The target is DNA-directed RNA polymerase subunit Rpo5 from the DPANN group.

Target sequence: MEVLIKLLEHDLIPKHEILTPEGAEAVLKKYGVTRELMPQIKEKDPAIEEMKAKPGDIIKITRNNPVTGKSYYYRVVIEG

Starting antibody Fv, numbered sequentially along each chain: VH: QITLKESGPTLVKPTQTLTLTCTFSGFSLDTSRIGVSWIRQPPGKALEWLASIYSYNTKDYNPSLKSRLTVTKDTSKNQVVLTMTNMDPVDTATYYCARSDYQSFDYWGQGTLVTVSS VL: DIQMTQSPSSLSTSVGDRVTITCRASQDIDKNLAWYQQKPGKAPKLLIYDAYPLQSGVASRFSGSGSGTDFTFTISSLQPEDVATYFCQQKFLIPRTFGQGTKLEIK

This is the structural model for those sequences.
């Protein structure tokens, strides 16, 4: 428990979250982009497989720097 | 110690296919965070990203070159291979492989100059 | 494609001077910007990722700032070993694109 908690709080394992359909459309609208312009990640990729993401979902990845705060990356789920 | 090294031909004739191998050490392609990317730099010009490959064969290609590019990996050999078809003199450049960490390129090979001429 | 426009294209200044280089993205990229140093005949070296944080082993005189479309790279006190070309790279969308570079020289 304690070791796992420390690993989850460590910046080596950034948070991955599946955006809701509304959240995904908000990201696409905010940045003026389509899914085709986003970096890809396969649905069976171990980083997201347990999350049961489906093709077309947008994954938000949060990298947390303790000095400068958070940065966000987005990847689109594809088959495979 | 993370290292990458490009290998392959340095002279290619127009229309031929270029095959470059990136041999790396000190990391594995077993997470979605870390990838290997190919970037080229024509003499005196800006860098141009070509392709990236990640764990589970997730691949991203530069759309302007996608029909000419194939990137593959052999994790047992710590190698990534770039194939670029129909080479032209405008493709003359130094070709680098680099480790990608959330799409930044944090470790680079020394680069290999590929000249395309008849 | 997201165009990255750097300013100035070249710069000549003195040891100890503060150096400022700017990079503008053609659209909002949040903090998804990196800065590189490249010396002649060498591969690029990553200095700054995600607009602000320094890559491990990079001297503290280097810094970055910005979000959205406008980004700044600063060397607080120029050293002789900082003579190089510096360029930005957006890492938000496909294709990843680089600025044309800023050649930095010492007077």

All structures and binding outcomes described here are computed predictions, and none comes from an assay.

## Light-chain D50N

The light-chain D50N mutation is predicted to leave affinity about the same. In CDR-L2, Asp50 only grazes target Arg63 and Ser71, whereas Asn50 hydrogen-bonds to both. The new bonds bring no evident benefit, so the starting design stays.

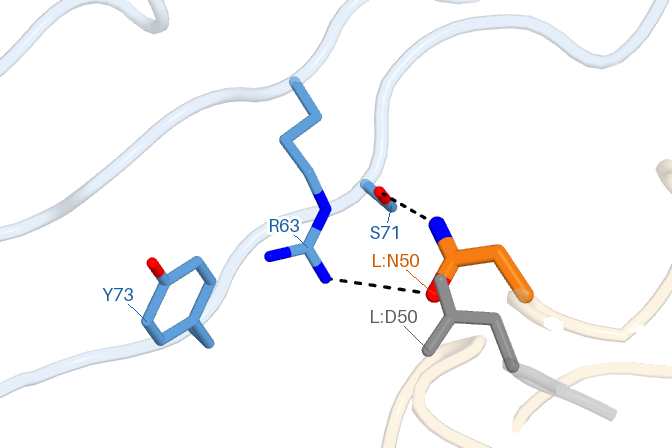
Light-chain D50N, with the old side chain in gray, the new one in orange, and target Arg63, Ser71 and Tyr73 in blue. In every panel, a dashed line is a polar contact in that particular model; the text goes by what most predictions agree on, which may be fewer bonds.

## Heavy-chain S32T and light-chain Y52W

Relative to the starting design, heavy-chain S32T with light-chain Y52W seems to leave modelled complex formation unaffected. In CDR-H1, Thr32 trades a backbone hydrogen bond to target Arg75 for packing against target Asp45 and Ala47. In CDR-L2, Trp52 rests on target Thr68, as the tyrosine does. Neither mutation is kept.

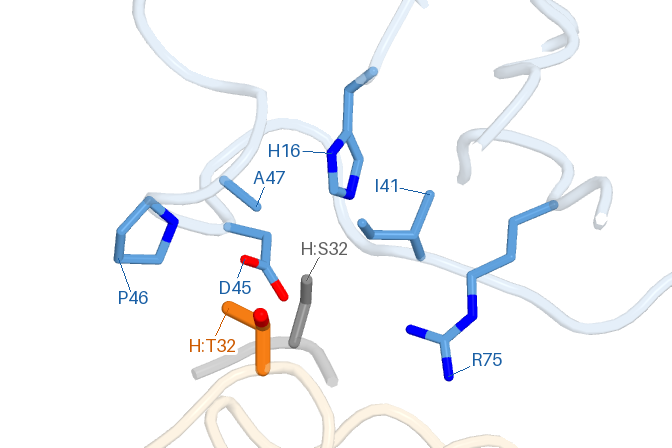
Heavy-chain S32T beside target Asp45, Ala47 and Arg75.

## Light-chain Y49W

Here is the call for light-chain Y49W: predicted binding is flat. The framework tyrosine lies against target Arg63, while tryptophan merely brushes target Asn65. The original packing therefore appears to contribute little, though Tyr49 stays.

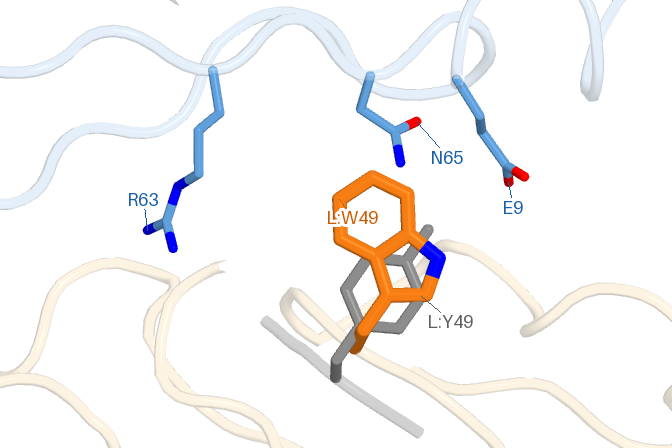
Light-chain Y49W with target Glu9, Arg63 and Asn65.

## Heavy-chain Y102V and light-chain N32A

Heavy-chain Y102V with light-chain N32A: a far worse binder, by prediction. Tyr102 in CDR-H3 contacts target Pro14, Arg63 and Tyr73, and Asn32 in CDR-L1 hydrogen-bonds to the backbone of target Tyr72. The smaller replacements probably cannot maintain these contacts, but the mutant has no reliable pose and the two effects cannot be separated. Both mutations are dropped.

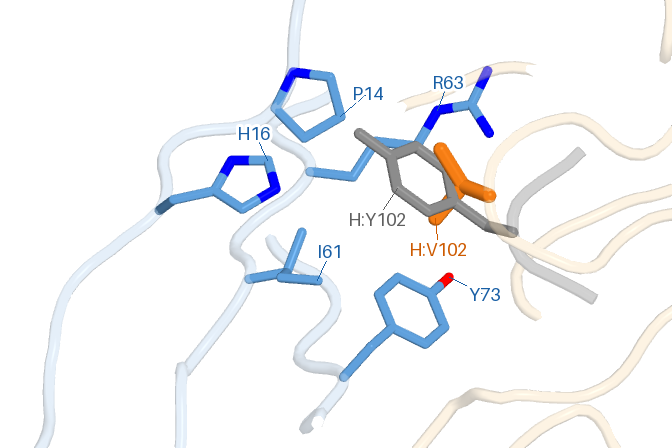
Heavy-chain Y102V with target Pro14, Arg63 and Tyr73.

## Light-chain N32F and F92L

The computed outcome of light-chain N32F and F92L for target engagement is a large loss. Phenylalanine cannot supply the side-chain hydrogen bond from Asn32 to target Tyr72, and leucine removes the CDR-L3 ring that meets target Tyr31 and Tyr74. Either could be responsible, and the mutant cannot be placed with confidence. It is discarded.

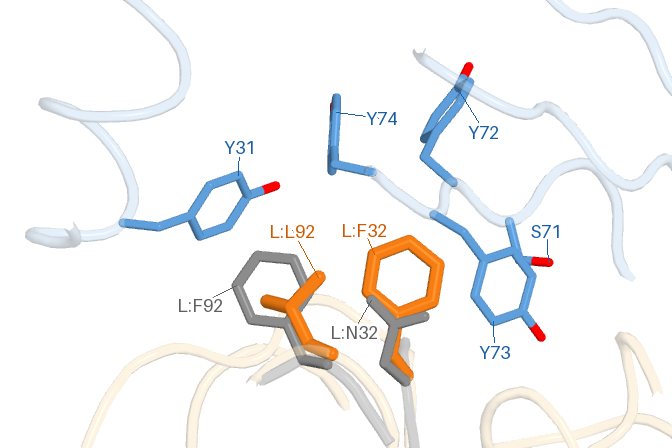
Light-chain N32F and F92L, laid onto the earlier pose, with target Tyr31, Tyr72 and Tyr74.

## Heavy-chain R33E

With heavy-chain R33E on the binder, predicted affinity increases greatly. Arg33 in CDR-H1 places a positive charge near target Arg63, whereas Glu33 makes only glancing contact with target His16 and Tyr73. The gain thus probably comes from relieving repulsion. Next door, heavy-chain Ser32 exchanges its backbone hydrogen bond to target Arg75 for a bond to target Asp45. This mutant becomes the best design so far.

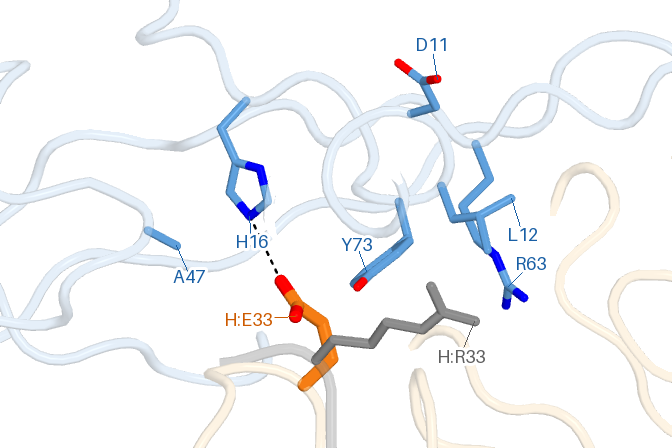
Heavy-chain R33E with target His16, Arg63 and Tyr73.

## Heavy-chain D60T and light-chain D50W

The heavy-chain D60T and light-chain D50W mutations severely compromise predicted affinity. In CDR-H2, Thr60 loses the aspartate's hydrogen bond to the backbone of target Gln40. Light-chain Trp50 still touches target Arg63 but lacks the salt bridge that Asp50 now makes there. Either lost polar contact, or the added bulk, could matter, and the pair is rejected.

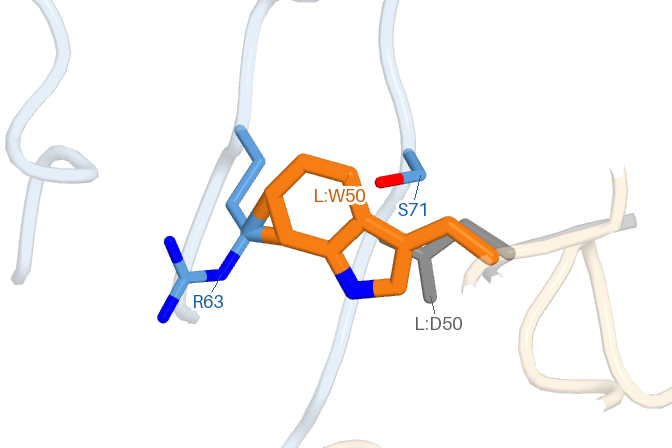
Light-chain D50W beside target Arg63 and Ser71.

## Light-chain D50Y and Y52Q

Relative to the best design so far, light-chain D50Y with Y52Q seems to leave predicted complex formation unchanged. Tyr50 gives up the salt bridge to target Arg63, instead packing against target Ser71 and bonding to the backbone of target Tyr72, a bond that light-chain Asn32 loses. Gln52 lets go of target Thr68. The salt bridge appears replaceable, but neither mutation is carried forward.

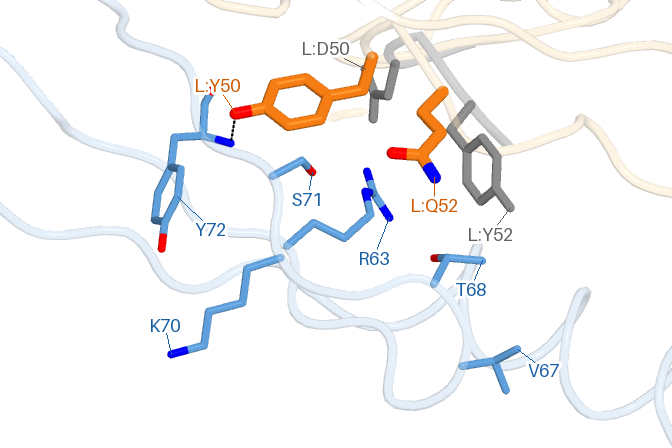
Light-chain D50Y and Y52Q with target Arg63, Thr68, Ser71 and Tyr72.

## Heavy-chain T58Y and light-chain D50Q

The call for heavy-chain T58Y with light-chain D50Q is that predicted binding is sharply down. Thr58 in CDR-H2 sits against target Gln40 and hydrogen-bonds to the backbone of target Lys42, a close fit that tyrosine may disrupt. Gln50 also lacks the charge that pairs with target Arg63. No trustworthy pose emerges to test either explanation, and the mutant is set aside.

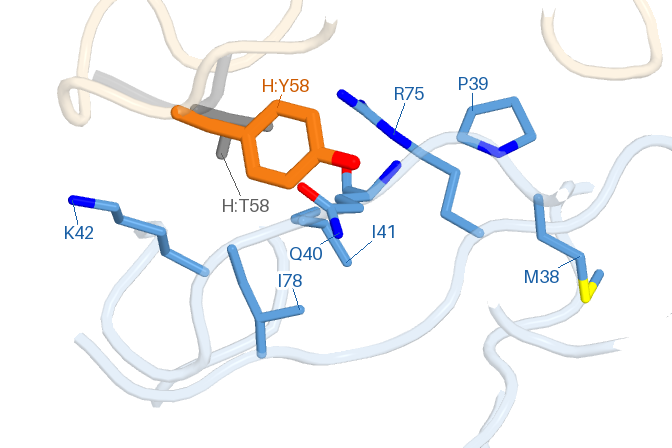
Heavy-chain T58Y, laid onto the earlier pose, with target Gln40, Ile41 and Lys42.

## Heavy-chain T58F and light-chain I94V

Heavy-chain T58F with light-chain I94V: a much worse predicted binder. Phe58 reaches target Gln40, Lys42 and Ile78, but the hydrogen bonds from heavy-chain Thr58 and Asp60 to the target backbone both disappear. In CDR-L3, Val94 retains the backbone bond with target Leu37 but no longer packs against it. Neither is kept. Both mutants with a ring at heavy-chain position 58 fare badly, suggesting that a small polar residue suits this target strand, although neither isolates the change.

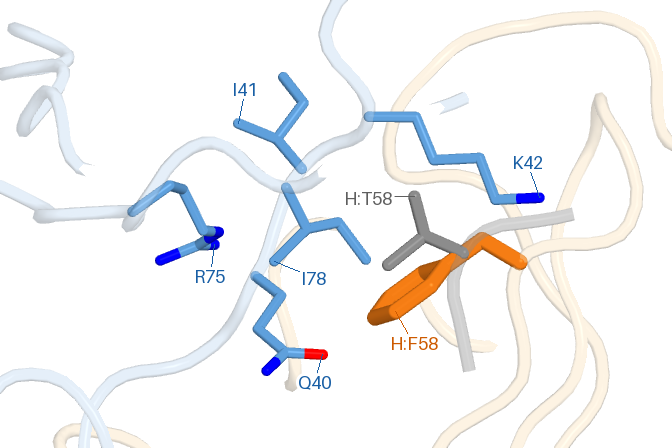
Heavy-chain T58F with target Gln40, Lys42 and Ile78.

## Heavy-chain N57W and Q103L

For heavy-chain N57W and Q103L, the modelled outcome is essentially no change in engagement. Trp57 in CDR-H2 skims target Lys42 just as asparagine does, while Leu103 in CDR-H3 moves its packing from target Tyr73 to Arg63. Extra hydrophobic surface appears to buy little here, and the best design so far stands.

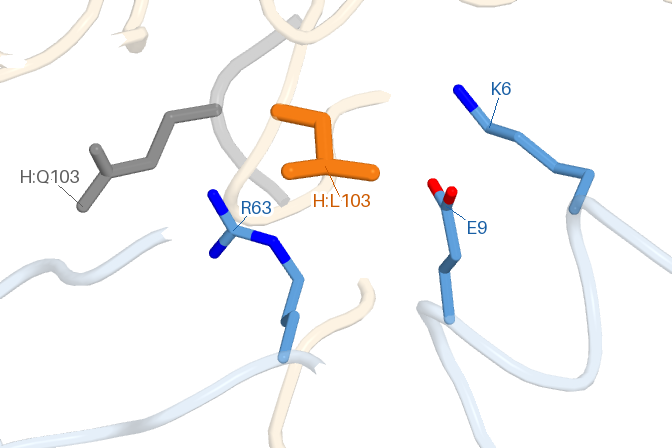
Heavy-chain Q103L, with the old binder laid onto the new pose, near target Lys6, Glu9 and Arg63.

## Light-chain D50I and Y52S

With light-chain D50I and Y52S, computed affinity rises above that of the best design so far. Ile50 leaves target Arg63 to pack against target Asn65 and Thr68, and its backbone hydrogen-bonds to the latter. The small Ser52 only brushes target Val67 and Thr68, perhaps making room for this arrangement. Meanwhile, target Arg63 forms a salt bridge with heavy-chain Glu33 and is no longer close to the like charge of light-chain Lys91. The credit belongs to the pair, and both are carried forward.

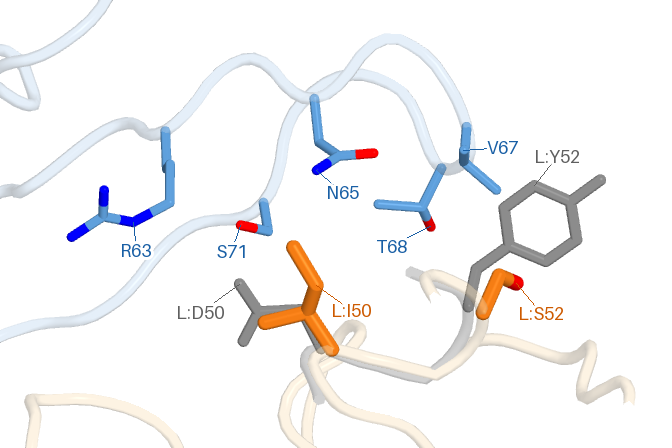
Light-chain D50I and Y52S with target Arg63, Asn65, Val67 and Thr68.

## Heavy-chain N57D and light-chain N32L

The heavy-chain N57D and light-chain N32L mutations are expected to compromise affinity. Asp57 turns a marginal contact with target Lys42 into a salt bridge. Leu32, however, replaces the hydrogen bond to the backbone of target Tyr72 with packing against target Tyr73. That exchange seems to outweigh the new charge pair, and both mutations are dropped.

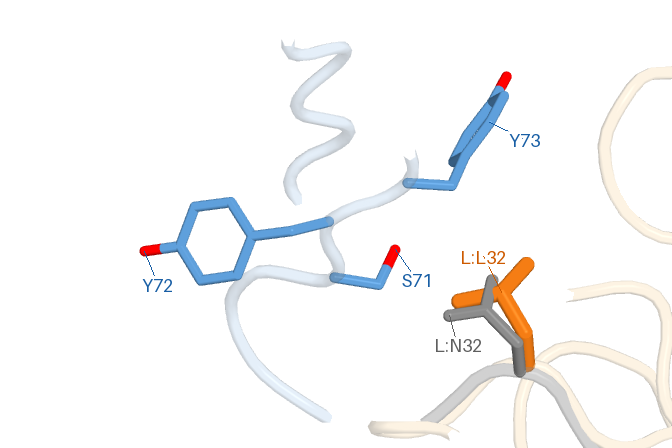
Light-chain N32L with target Ser71, Tyr72 and Tyr73.

## Light-chain N32L

Relative to the best design so far, light-chain N32L alone seems to strongly disfavor modelled complex formation. Leu32 loses the bond to target Tyr72 and finds no stable contact. The pose shifts, and heavy-chain Ser32 loses its bonds to target Asp45 and Ala47. Light-chain Asn32 probably helps position the whole Fv, so it stays. The milder loss in the previous mutant suggests that N57D partly compensates.

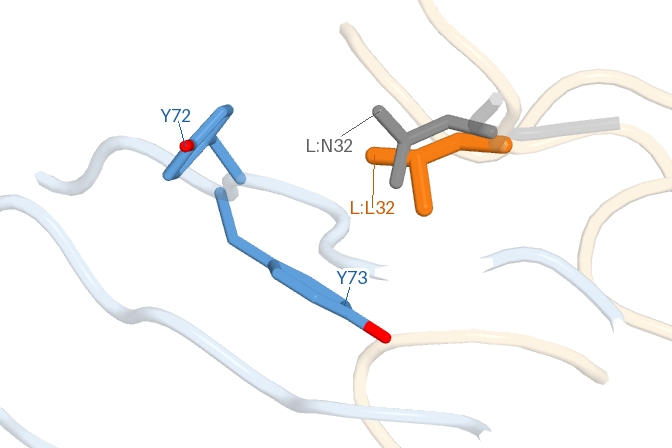
Light-chain N32L beside target Tyr72 and Tyr73.

## Light-chain Q27Y and L93W

Here is the call for light-chain Q27Y with L93W: predicted binding is up. In CDR-L3, Leu93 contacts target Val33 alone, whereas Trp93 spreads across target Tyr31, Val33 and Met38. In CDR-L1, Tyr27 trades a hydrogen bond to the backbone of target Tyr31 for packing against target Val33. Fuller coverage of this hydrophobic patch plausibly outweighs the hydrogen bonds lost here and elsewhere. Both mutations join the best design so far.

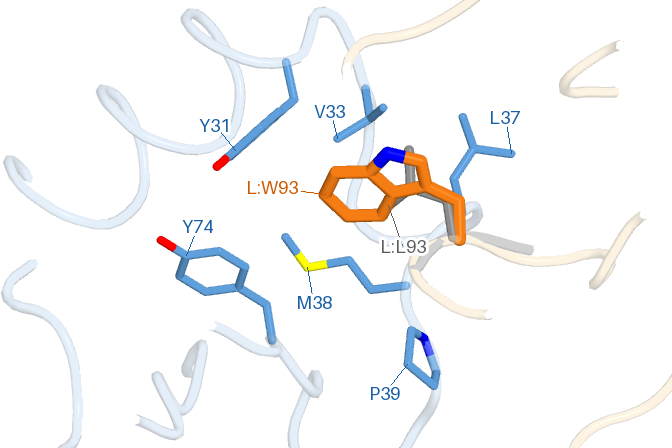
Light-chain L93W with target Tyr31, Val33 and Met38.

## Heavy-chain Y102E and light-chain P53Y

Heavy-chain Y102E with light-chain P53Y: a worse binder in the prediction. Glu102 gains a salt bridge with target Arg63 and still meets target Tyr73, but loses the tyrosine's contacts with target Ile61 and Arg75. In CDR-L2, Pro53 lies against target Asn65, Val67 and Thr68, while Tyr53 engages only Thr68, through packing and a bond to its backbone. Narrower packing at either site may explain the loss, and neither mutation is kept.

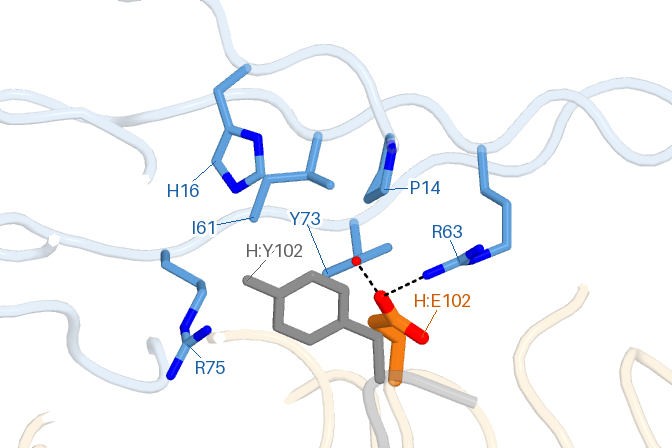
Heavy-chain Y102E with target Ile61, Arg63, Tyr73 and Arg75.

## Light-chain K31N

The predicted outcome of light-chain K31N for target engagement is no appreciable change. Lys31 in CDR-L1 hydrogen-bonds to the backbone of target Thr68 and Lys70, and asparagine keeps only the latter bond. New contacts between light-chain Asp30 and target Tyr31 may offset this. The lysine is retained.

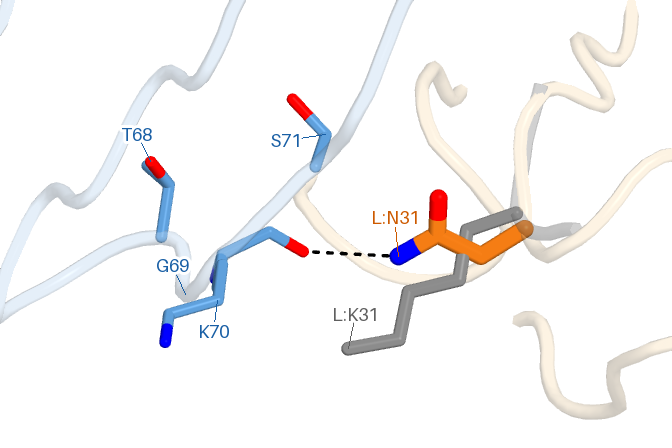
Light-chain K31N beside target Thr68 and Lys70.

## Light-chain W93M

With light-chain W93M, predicted affinity decreases relative to the best design so far. Met93 still touches target Val33 and Met38 but misses target Tyr31, and light-chain Tyr27 loses its packing against target Val33. Hydrogen bonds gained elsewhere do not make up the difference, suggesting that the broad indole ring matters. Trp93 stays.

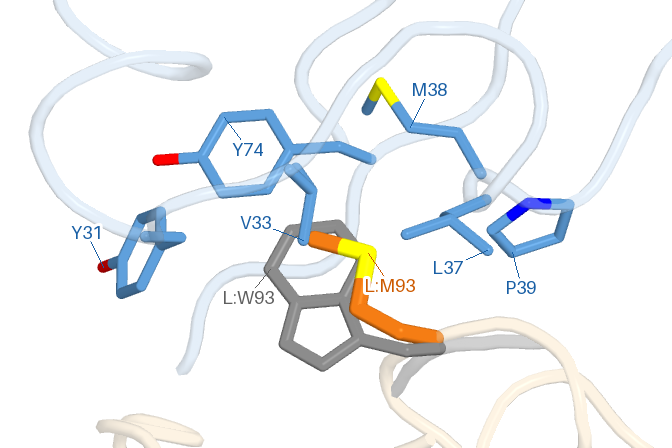
Light-chain W93M with target Tyr31, Val33 and Met38.

## The resulting design

The best design overall carries heavy-chain R33E and light-chain Q27Y, D50I, Y52S and L93W. It is predicted to bind far better than the start, with a confidently modelled interface.

Final sequence: VH: QITLKESGPTLVKPTQTLTLTCTFSGFSLDTSEIGVSWIRQPPGKALEWLASIYSYNTKDYNPSLKSRLTVTKDTSKNQVVLTMTNMDPVDTATYYCARSDYQSFDYWGQGTLVTVSS VL: DIQMTQSPSSLSTSVGDRVTITCRASYDIDKNLAWYQQKPGKAPKLLIYIASPLQSGVASRFSGSGSGTDFTFTISSLQPEDVATYFCQQKFWIPRTFGQGTKLEIK

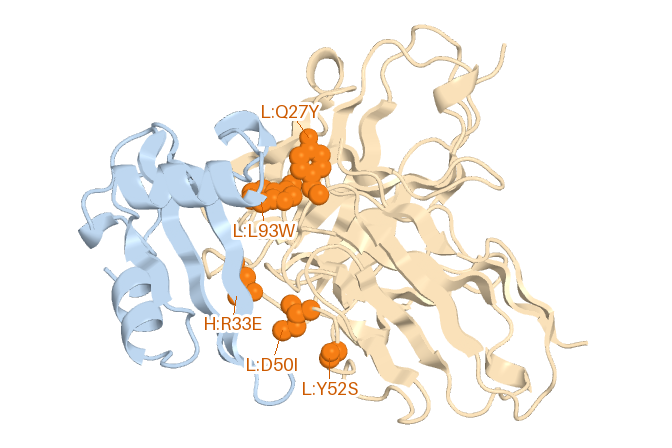
The whole final complex, with the target in pale blue, the binder in pale orange and the side chains that differ from the start as orange spheres.

## What the predictions favor

The clearest preference concerns charge. Near target Arg63, the predictions strongly favor glutamate over arginine at heavy-chain position 33. A salt bridge to Arg63 is no guarantee of improvement, however: the mutant containing heavy-chain Glu102 gains one and fares worse, while light-chain Ile50 with a small Ser52 gives one up and fares better, packing near target Asn65 and Thr68.

The predictions also favor aromatic side chains over the target's nonpolar surfaces. Light-chain Tyr27, Phe92 and Trp93 cover the region around target Tyr31, Val33 and Met38, with light-chain Ile94 alongside at target Leu37 and Pro39. Heavy-chain Tyr102 covers target Ile61, Tyr73 and Arg75.

Where the target offers its backbone, compact polar side chains are favored: light-chain Asn32 for target Tyr72, and heavy-chain Thr58 and Asp60 for target Lys42 and Gln40.

On the evidence of single mutations, the residues to avoid are arginine at heavy-chain position 33, leucine at light-chain position 32 and methionine in place of light-chain Trp93. Paired mutations argue more tentatively against a ring at heavy-chain position 58, and against replacing heavy-chain Asp60, heavy-chain Tyr102 or light-chain Phe92.